User: A lone tryptophan sits among the helices of this site on the SIS domain of Aquifex aeolicus bifunctional phosphoglucose/phosphomannose isomerase. How does my 93-residue minibinder meet it?

Target: IAKDLTPYKGIVFCGMGGSGIIGSFASKWLEHRSFNKPTFVVKDYTLPPFVDRDYLVFCISYSGNTEETLSNFEEAIGRGIKPLCITSNGKLMERAKEEGCEIYEVPKGFQPRYSLGFMLSKVLNLLGVDKDEL

Starting binder: DLEEKAKELAKKILKKYSDFVKKYDLDGEIEVEQDDDGNLVAFVPSEKGFALFIILMPDVDEDEELDEDIPYDLIFVNLNEDDPDSVKLIGKN

Reply: Mainly through its strands and loops, with binder Pro45 against that tryptophan, target Trp29. All structures and binding outcomes here are computed, and none comes from an assay.

User: Does the binder mutant p.Glu29Tyr/p.Pro45Tyr improve binding?

Reply: On neighboring strands, Glu29 grazes target His32 and Pro45 meets target Trp29. The prediction is an improvement, making this the current lead. The tyrosines rest against those same partners, plausibly offering the aromatic rings more surface, though neither can be credited alone.

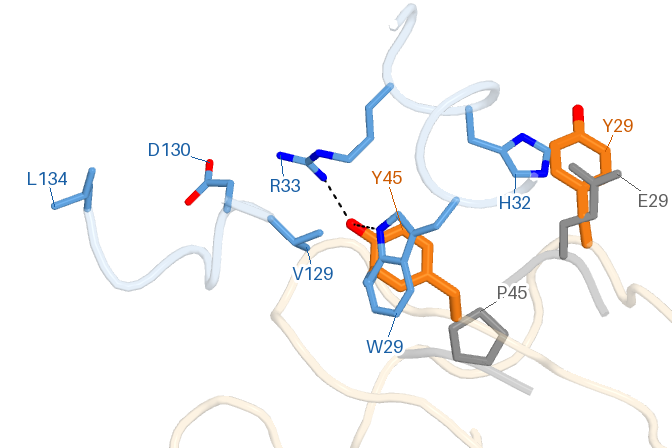
Substitutions p.Glu29Tyr/p.Pro45Tyr, with old side chains gray, new ones orange, and target residues, including Trp29 and His32, blue. The close-ups each come from a single predicted structure, whose polar contacts are dashed; the text follows the consensus of the predictions, so the two can differ.

User: Does binding go down after p.Glu31Asp/p.Glu33Lys/p.Pro84Glu?

Reply: In the first strand, Glu31 contacts target Phe25, Lys28 and His32, and Glu33 target Ile21, Ser24 and Phe25. Loop residue Pro84 lies against target Phe110 and Phe118. Predicted binding does go down. Asp31 loses a hydrogen bond to target His32, Lys33 keeps its predecessor's partners, and Glu84 trades target Phe118 for Pro107. Either loss might contribute.

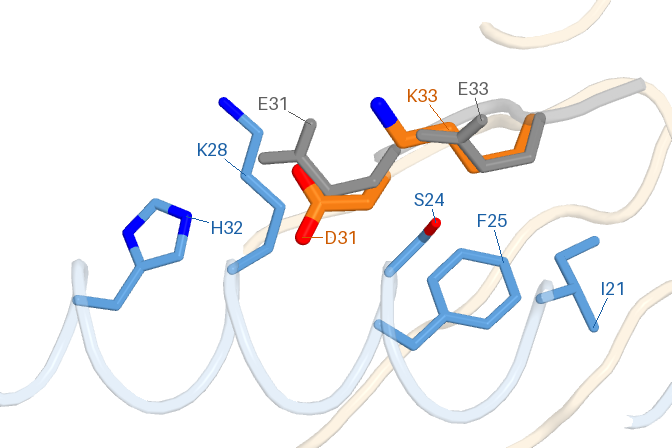
Substitutions p.Glu31Asp/p.Glu33Lys beside target Ile21, Phe25, Lys28 and His32.

User: Is binding lost with p.Glu31Asp/p.Glu33Lys/p.Phe50Pro?

Reply: The glutamates start as before, and loop residue Phe50 has no lasting target partner. A slight gain is predicted, so this becomes the current lead. Asp31 keeps target Lys28, Lys33 keeps target Ile21 and Ser24, and Pro50 brushes target Val129. Comparison with the previous mutant suggests that adding Pro50, keeping Pro84, or both help, perhaps by stiffening loops.

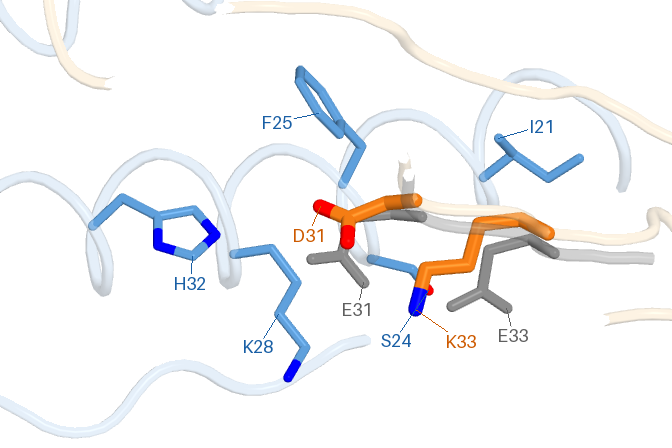
Substitutions p.Glu31Asp/p.Glu33Lys near target Ile21, Ser24, Phe25 and Lys28.

User: Predict the consequence of p.Tyr29Thr/p.Asp35Thr/p.Val41Phe for target engagement.

Reply: Along the strands, Tyr29 touches target His32, Asp35 target Gly17 and Ile21, and Val41 target Leu116. Expect weaker engagement. Thr35 keeps both neighbors and Phe41 adds target Ile21, but Thr29 hardly reaches target His32. Lost aromatic packing is one possible cause.

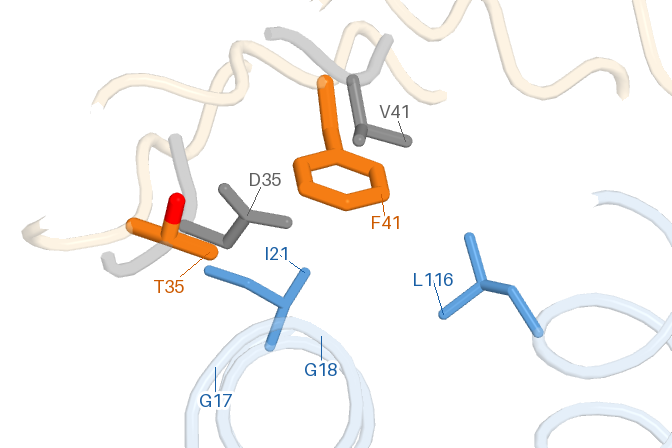
Substitutions p.Asp35Thr/p.Val41Phe with target Gly17, Ile21 and Leu116.

User: Does p.Met57Leu/p.Pro84Glu weaken or strengthen the association?

Reply: Met57, in the third strand, makes no persistent target contact, while Pro84 touches target Phe110 and Phe118. The modelled association is about unchanged, and the current lead stays. Leu57 remains uninvolved and Glu84 meets target Pro107 and Phe110, apparently a tolerable exchange.

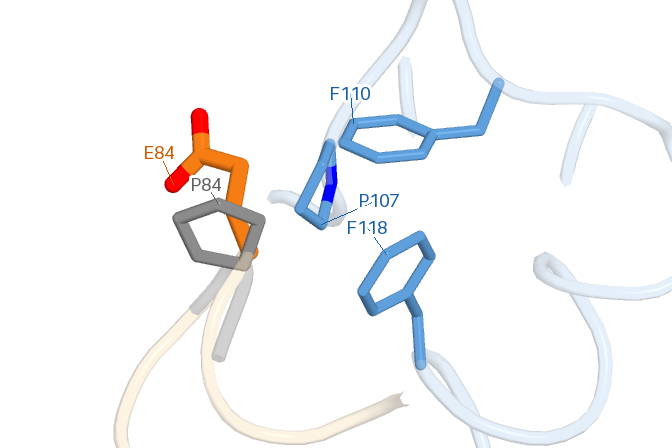
Substitution p.Pro84Glu beside target Pro107, Phe110 and Phe118.

User: Would I regret ordering p.Lys15Glu/p.Pro84Glu, binding-wise?

Reply: Helix residue Lys15 lies off the interface, and Pro84 has its two target phenylalanines. Not really: predicted binding is level, though neither substitution is kept. Glu15 finds no partner, and Glu84 again settles against target Pro107 and Phe110, perhaps replacing the packing it loses.

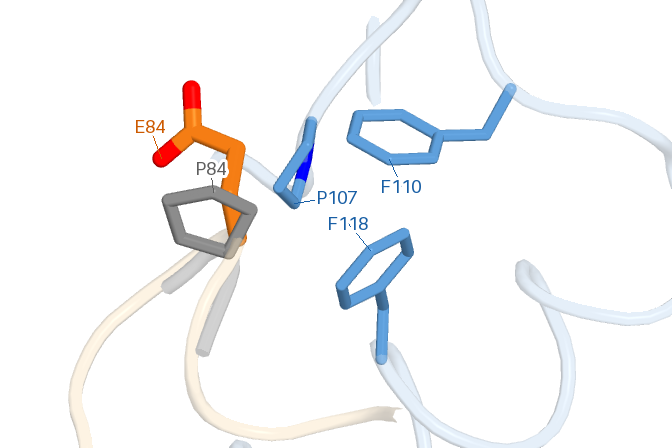
Target Pro107, Phe110 and Phe118 around substitution p.Pro84Glu.

User: Is p.Tyr24Ile/p.Asp35Leu/p.Asp36Ser an improvement?

Reply: Helix residue Tyr24 has no stable target contact, Asp35 sits against target Gly17 and Ile21, and loop residue Asp36 skims target Met16 and Gly17. A large regression is predicted. The mutant cannot be placed reliably, so its contacts are unknown. Losing the aspartates or disturbing the binder's fold could be responsible.

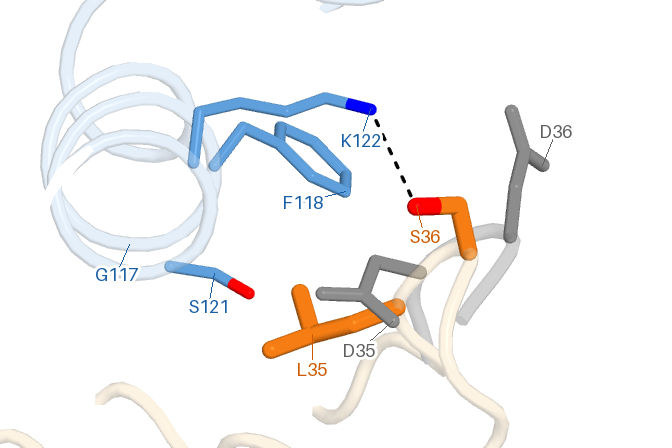
Substitutions p.Asp35Leu/p.Asp36Ser, with the old binder overlaid on the new pose near target Gly117, Phe118, Ser121 and Lys122.

User: After p.Gln34Val/p.Asn78Tyr, does binding drop?

Reply: Both are strand positions: Gln34 grazes target Ile21, and Asn78 lacks a regular target partner. Yes, computed binding drops sharply. Val34 still grazes that isoleucine and Tyr78 just reaches target Ser121, while binder Leu79 loses packing against target Ser121 and Asn125. The bulky ring may unsettle this region, but the contacts hardly explain so large a fall.

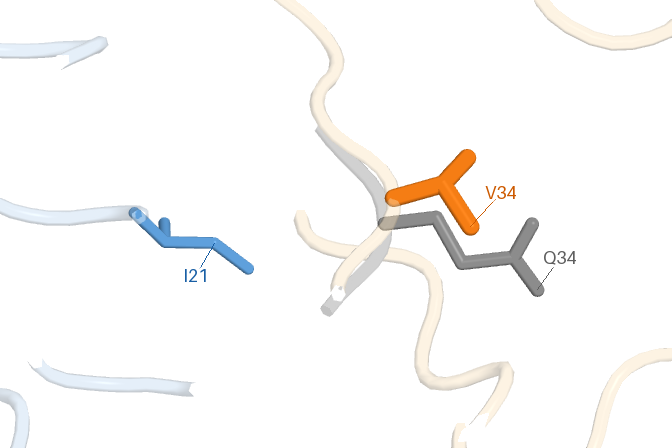
Substitution p.Gln34Val next to target Ile21.

User: Do I lose binding with p.Met57Asn/p.Pro84Glu?

Reply: Met57 has no consistent target partner, and Pro84 leans on target Phe110 and Phe118. Yes, predicted binding declines. Glu84 shifts as before, and Asn57 gains no contact. Since Glu84 is tolerated alongside Leu57, position 57 probably needs a hydrophobic side chain, perhaps to support the fold.

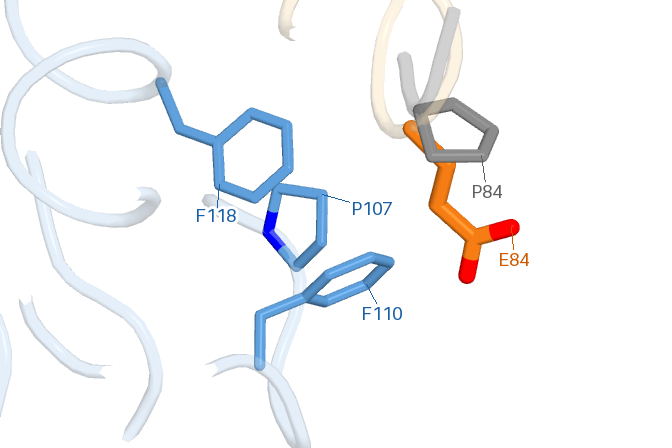
Substitution p.Pro84Glu among target Pro107, Phe110 and Phe118.

User: What should p.Lys48Glu/p.Asp73Tyr do to engagement?

Reply: Loop residue Lys48 touches target Glu133, and Asp73, in the fourth strand, forms a salt bridge with target Arg113. Expect far weaker engagement. No trustworthy arrangement emerges. Tyrosine cannot supply the bridge's negative charge, and Glu48 might repel the target glutamate, but the two effects cannot be separated.

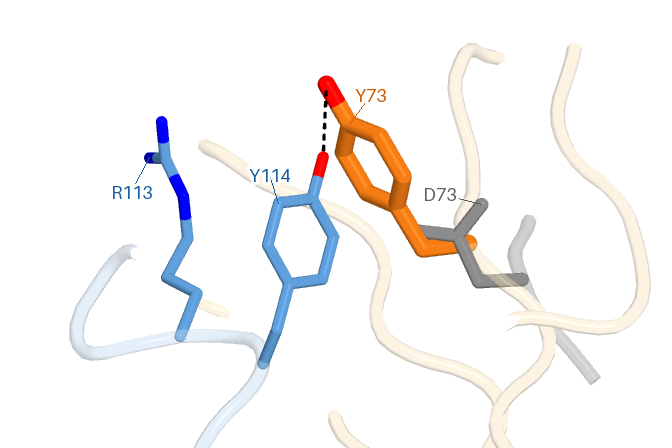
Substitution p.Asp73Tyr with target Arg113 and Tyr114.

User: Does p.Glu47Asp/p.Lys92Asn loosen or tighten the association?

Reply: Loop residue Glu47 has a backbone hydrogen bond with target Arg33, while Lys92, in the last strand, holds no steady partner. The modelled association tightens slightly, and this becomes the current lead. Asp47 and Asn92 only brush target Arg33 and Arg113, respectively. Removing a positive charge near the latter may ease repulsion.

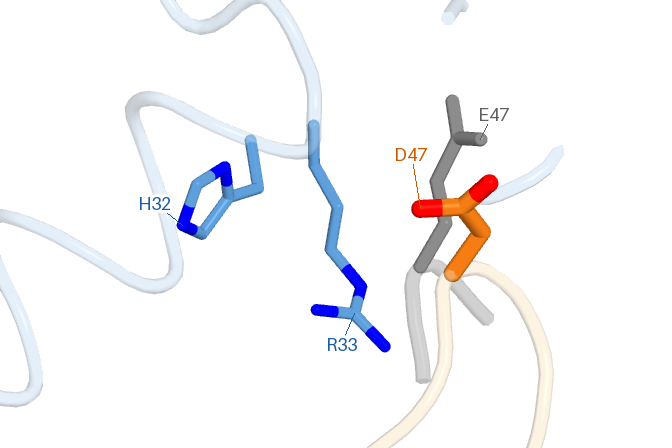
Substitution p.Glu47Asp beside target His32 and Arg33.

User: Is p.Leu79Ala an order I'd regret?

Reply: Loop residue Leu79 nestles against target Ser121, Leu124 and Asn125. Not really: predicted binding is about the same, and the current lead keeps leucine. Ala79 sheds that packing but retains a backbone hydrogen bond to target Asn125. A new hydrogen bond from binder Asn80 to target Asp130 may compensate.

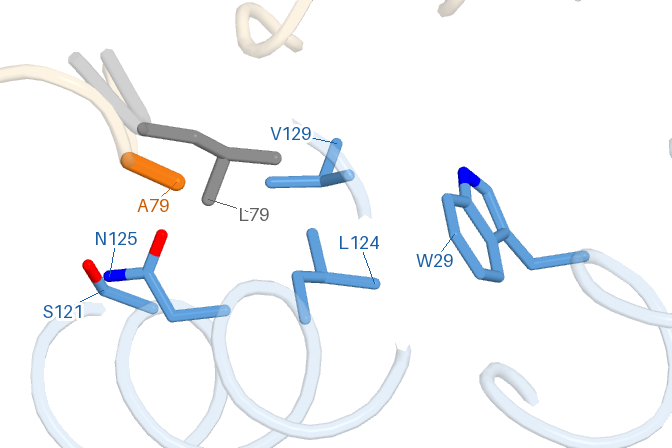
Substitution p.Leu79Ala near target Trp29, Ser121, Leu124 and Asn125.

User: Does p.Ala51Gly represent an improvement?

Reply: Ala51, in the third strand, makes no sustained target contact. Yes, a slight improvement is predicted, and the substitution joins the current lead. Gly51 has no partner either. Binder Asp31 picks up target Phe25, possibly through a small shift of the sheet, but no direct contact explains the gain.

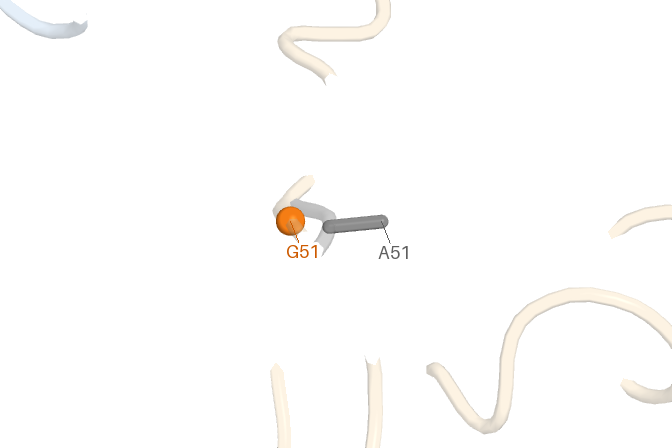
Substitution p.Ala51Gly, with no target residue near enough to draw.

User: Does binding fall after p.Ile54Leu/p.Pro84Glu/p.Leu89Asn?

Reply: On the strands, Ile54 touches target Leu120, and Leu89 target Arg113 and Tyr114. Pro84 meets target Phe110 and Phe118. Yes, computed binding falls. Leu54 adds target Phe25 and Leu116, Glu84 makes its usual exchange, and Asn89 keeps only target Tyr114. Losing leucine's nonpolar surface at 89 may outweigh the additions.

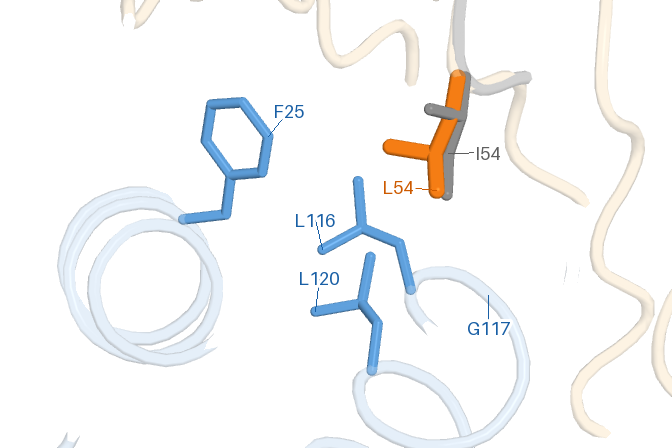
Substitution p.Ile54Leu among target Phe25, Leu116, Gly117 and Leu120.

User: Which design comes out best?

Reply: The one carrying p.Glu29Tyr/p.Glu31Asp/p.Glu33Lys/p.Pro45Tyr/p.Glu47Asp/p.Phe50Pro/p.Ala51Gly/p.Lys92Asn. It is predicted to bind far better than the start, with a confidently modelled interface.

Final binder: DLEEKAKELAKKILKKYSDFVKKYDLDGYIDVKQDDDGNLVAFVYSDKGPGLFIILMPDVDEDEELDEDIPYDLIFVNLNEDDPDSVKLIGNN

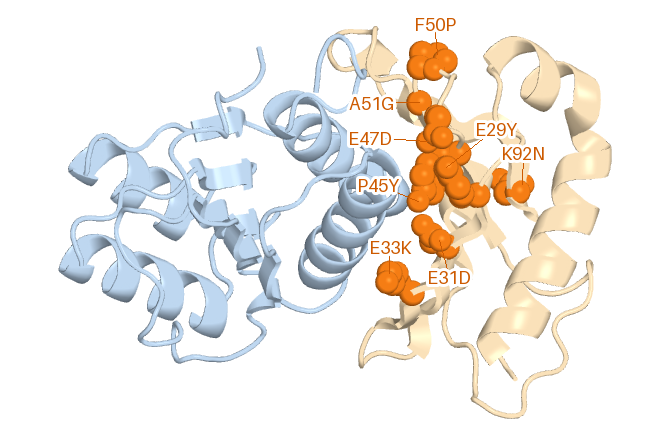
The whole final complex, with the target pale blue, the binder pale orange, and side chains differing from the start as orange spheres.

User: What does this target want from a binder?

Reply: The predictions favor tyrosines at binder positions 29 and 45, introduced together, against target His32 and Trp29. They also favor a hydrophobic sheet face: binder Phe43, Leu52 and Ile54 gather around target Leu120, the first two also covering target Phe25, while binder Val87 and Leu89 cover target Tyr114. Acidic residues complete the interface, with binder Asp73 bridging to target Arg113 and binder Asp83 to target Lys122.

On the binder, position 79 tolerates alanine, whereas Glu84 appears in no improved mutant. The predictions argue against small polar residues at 29, 57 and 89, and most strongly against the combinations that remove Asp73, replace Asp35 and Asp36, or pair Val34 with Tyr78. Each warning comes from mutants with several substitutions, so blame on any one residue remains an inference.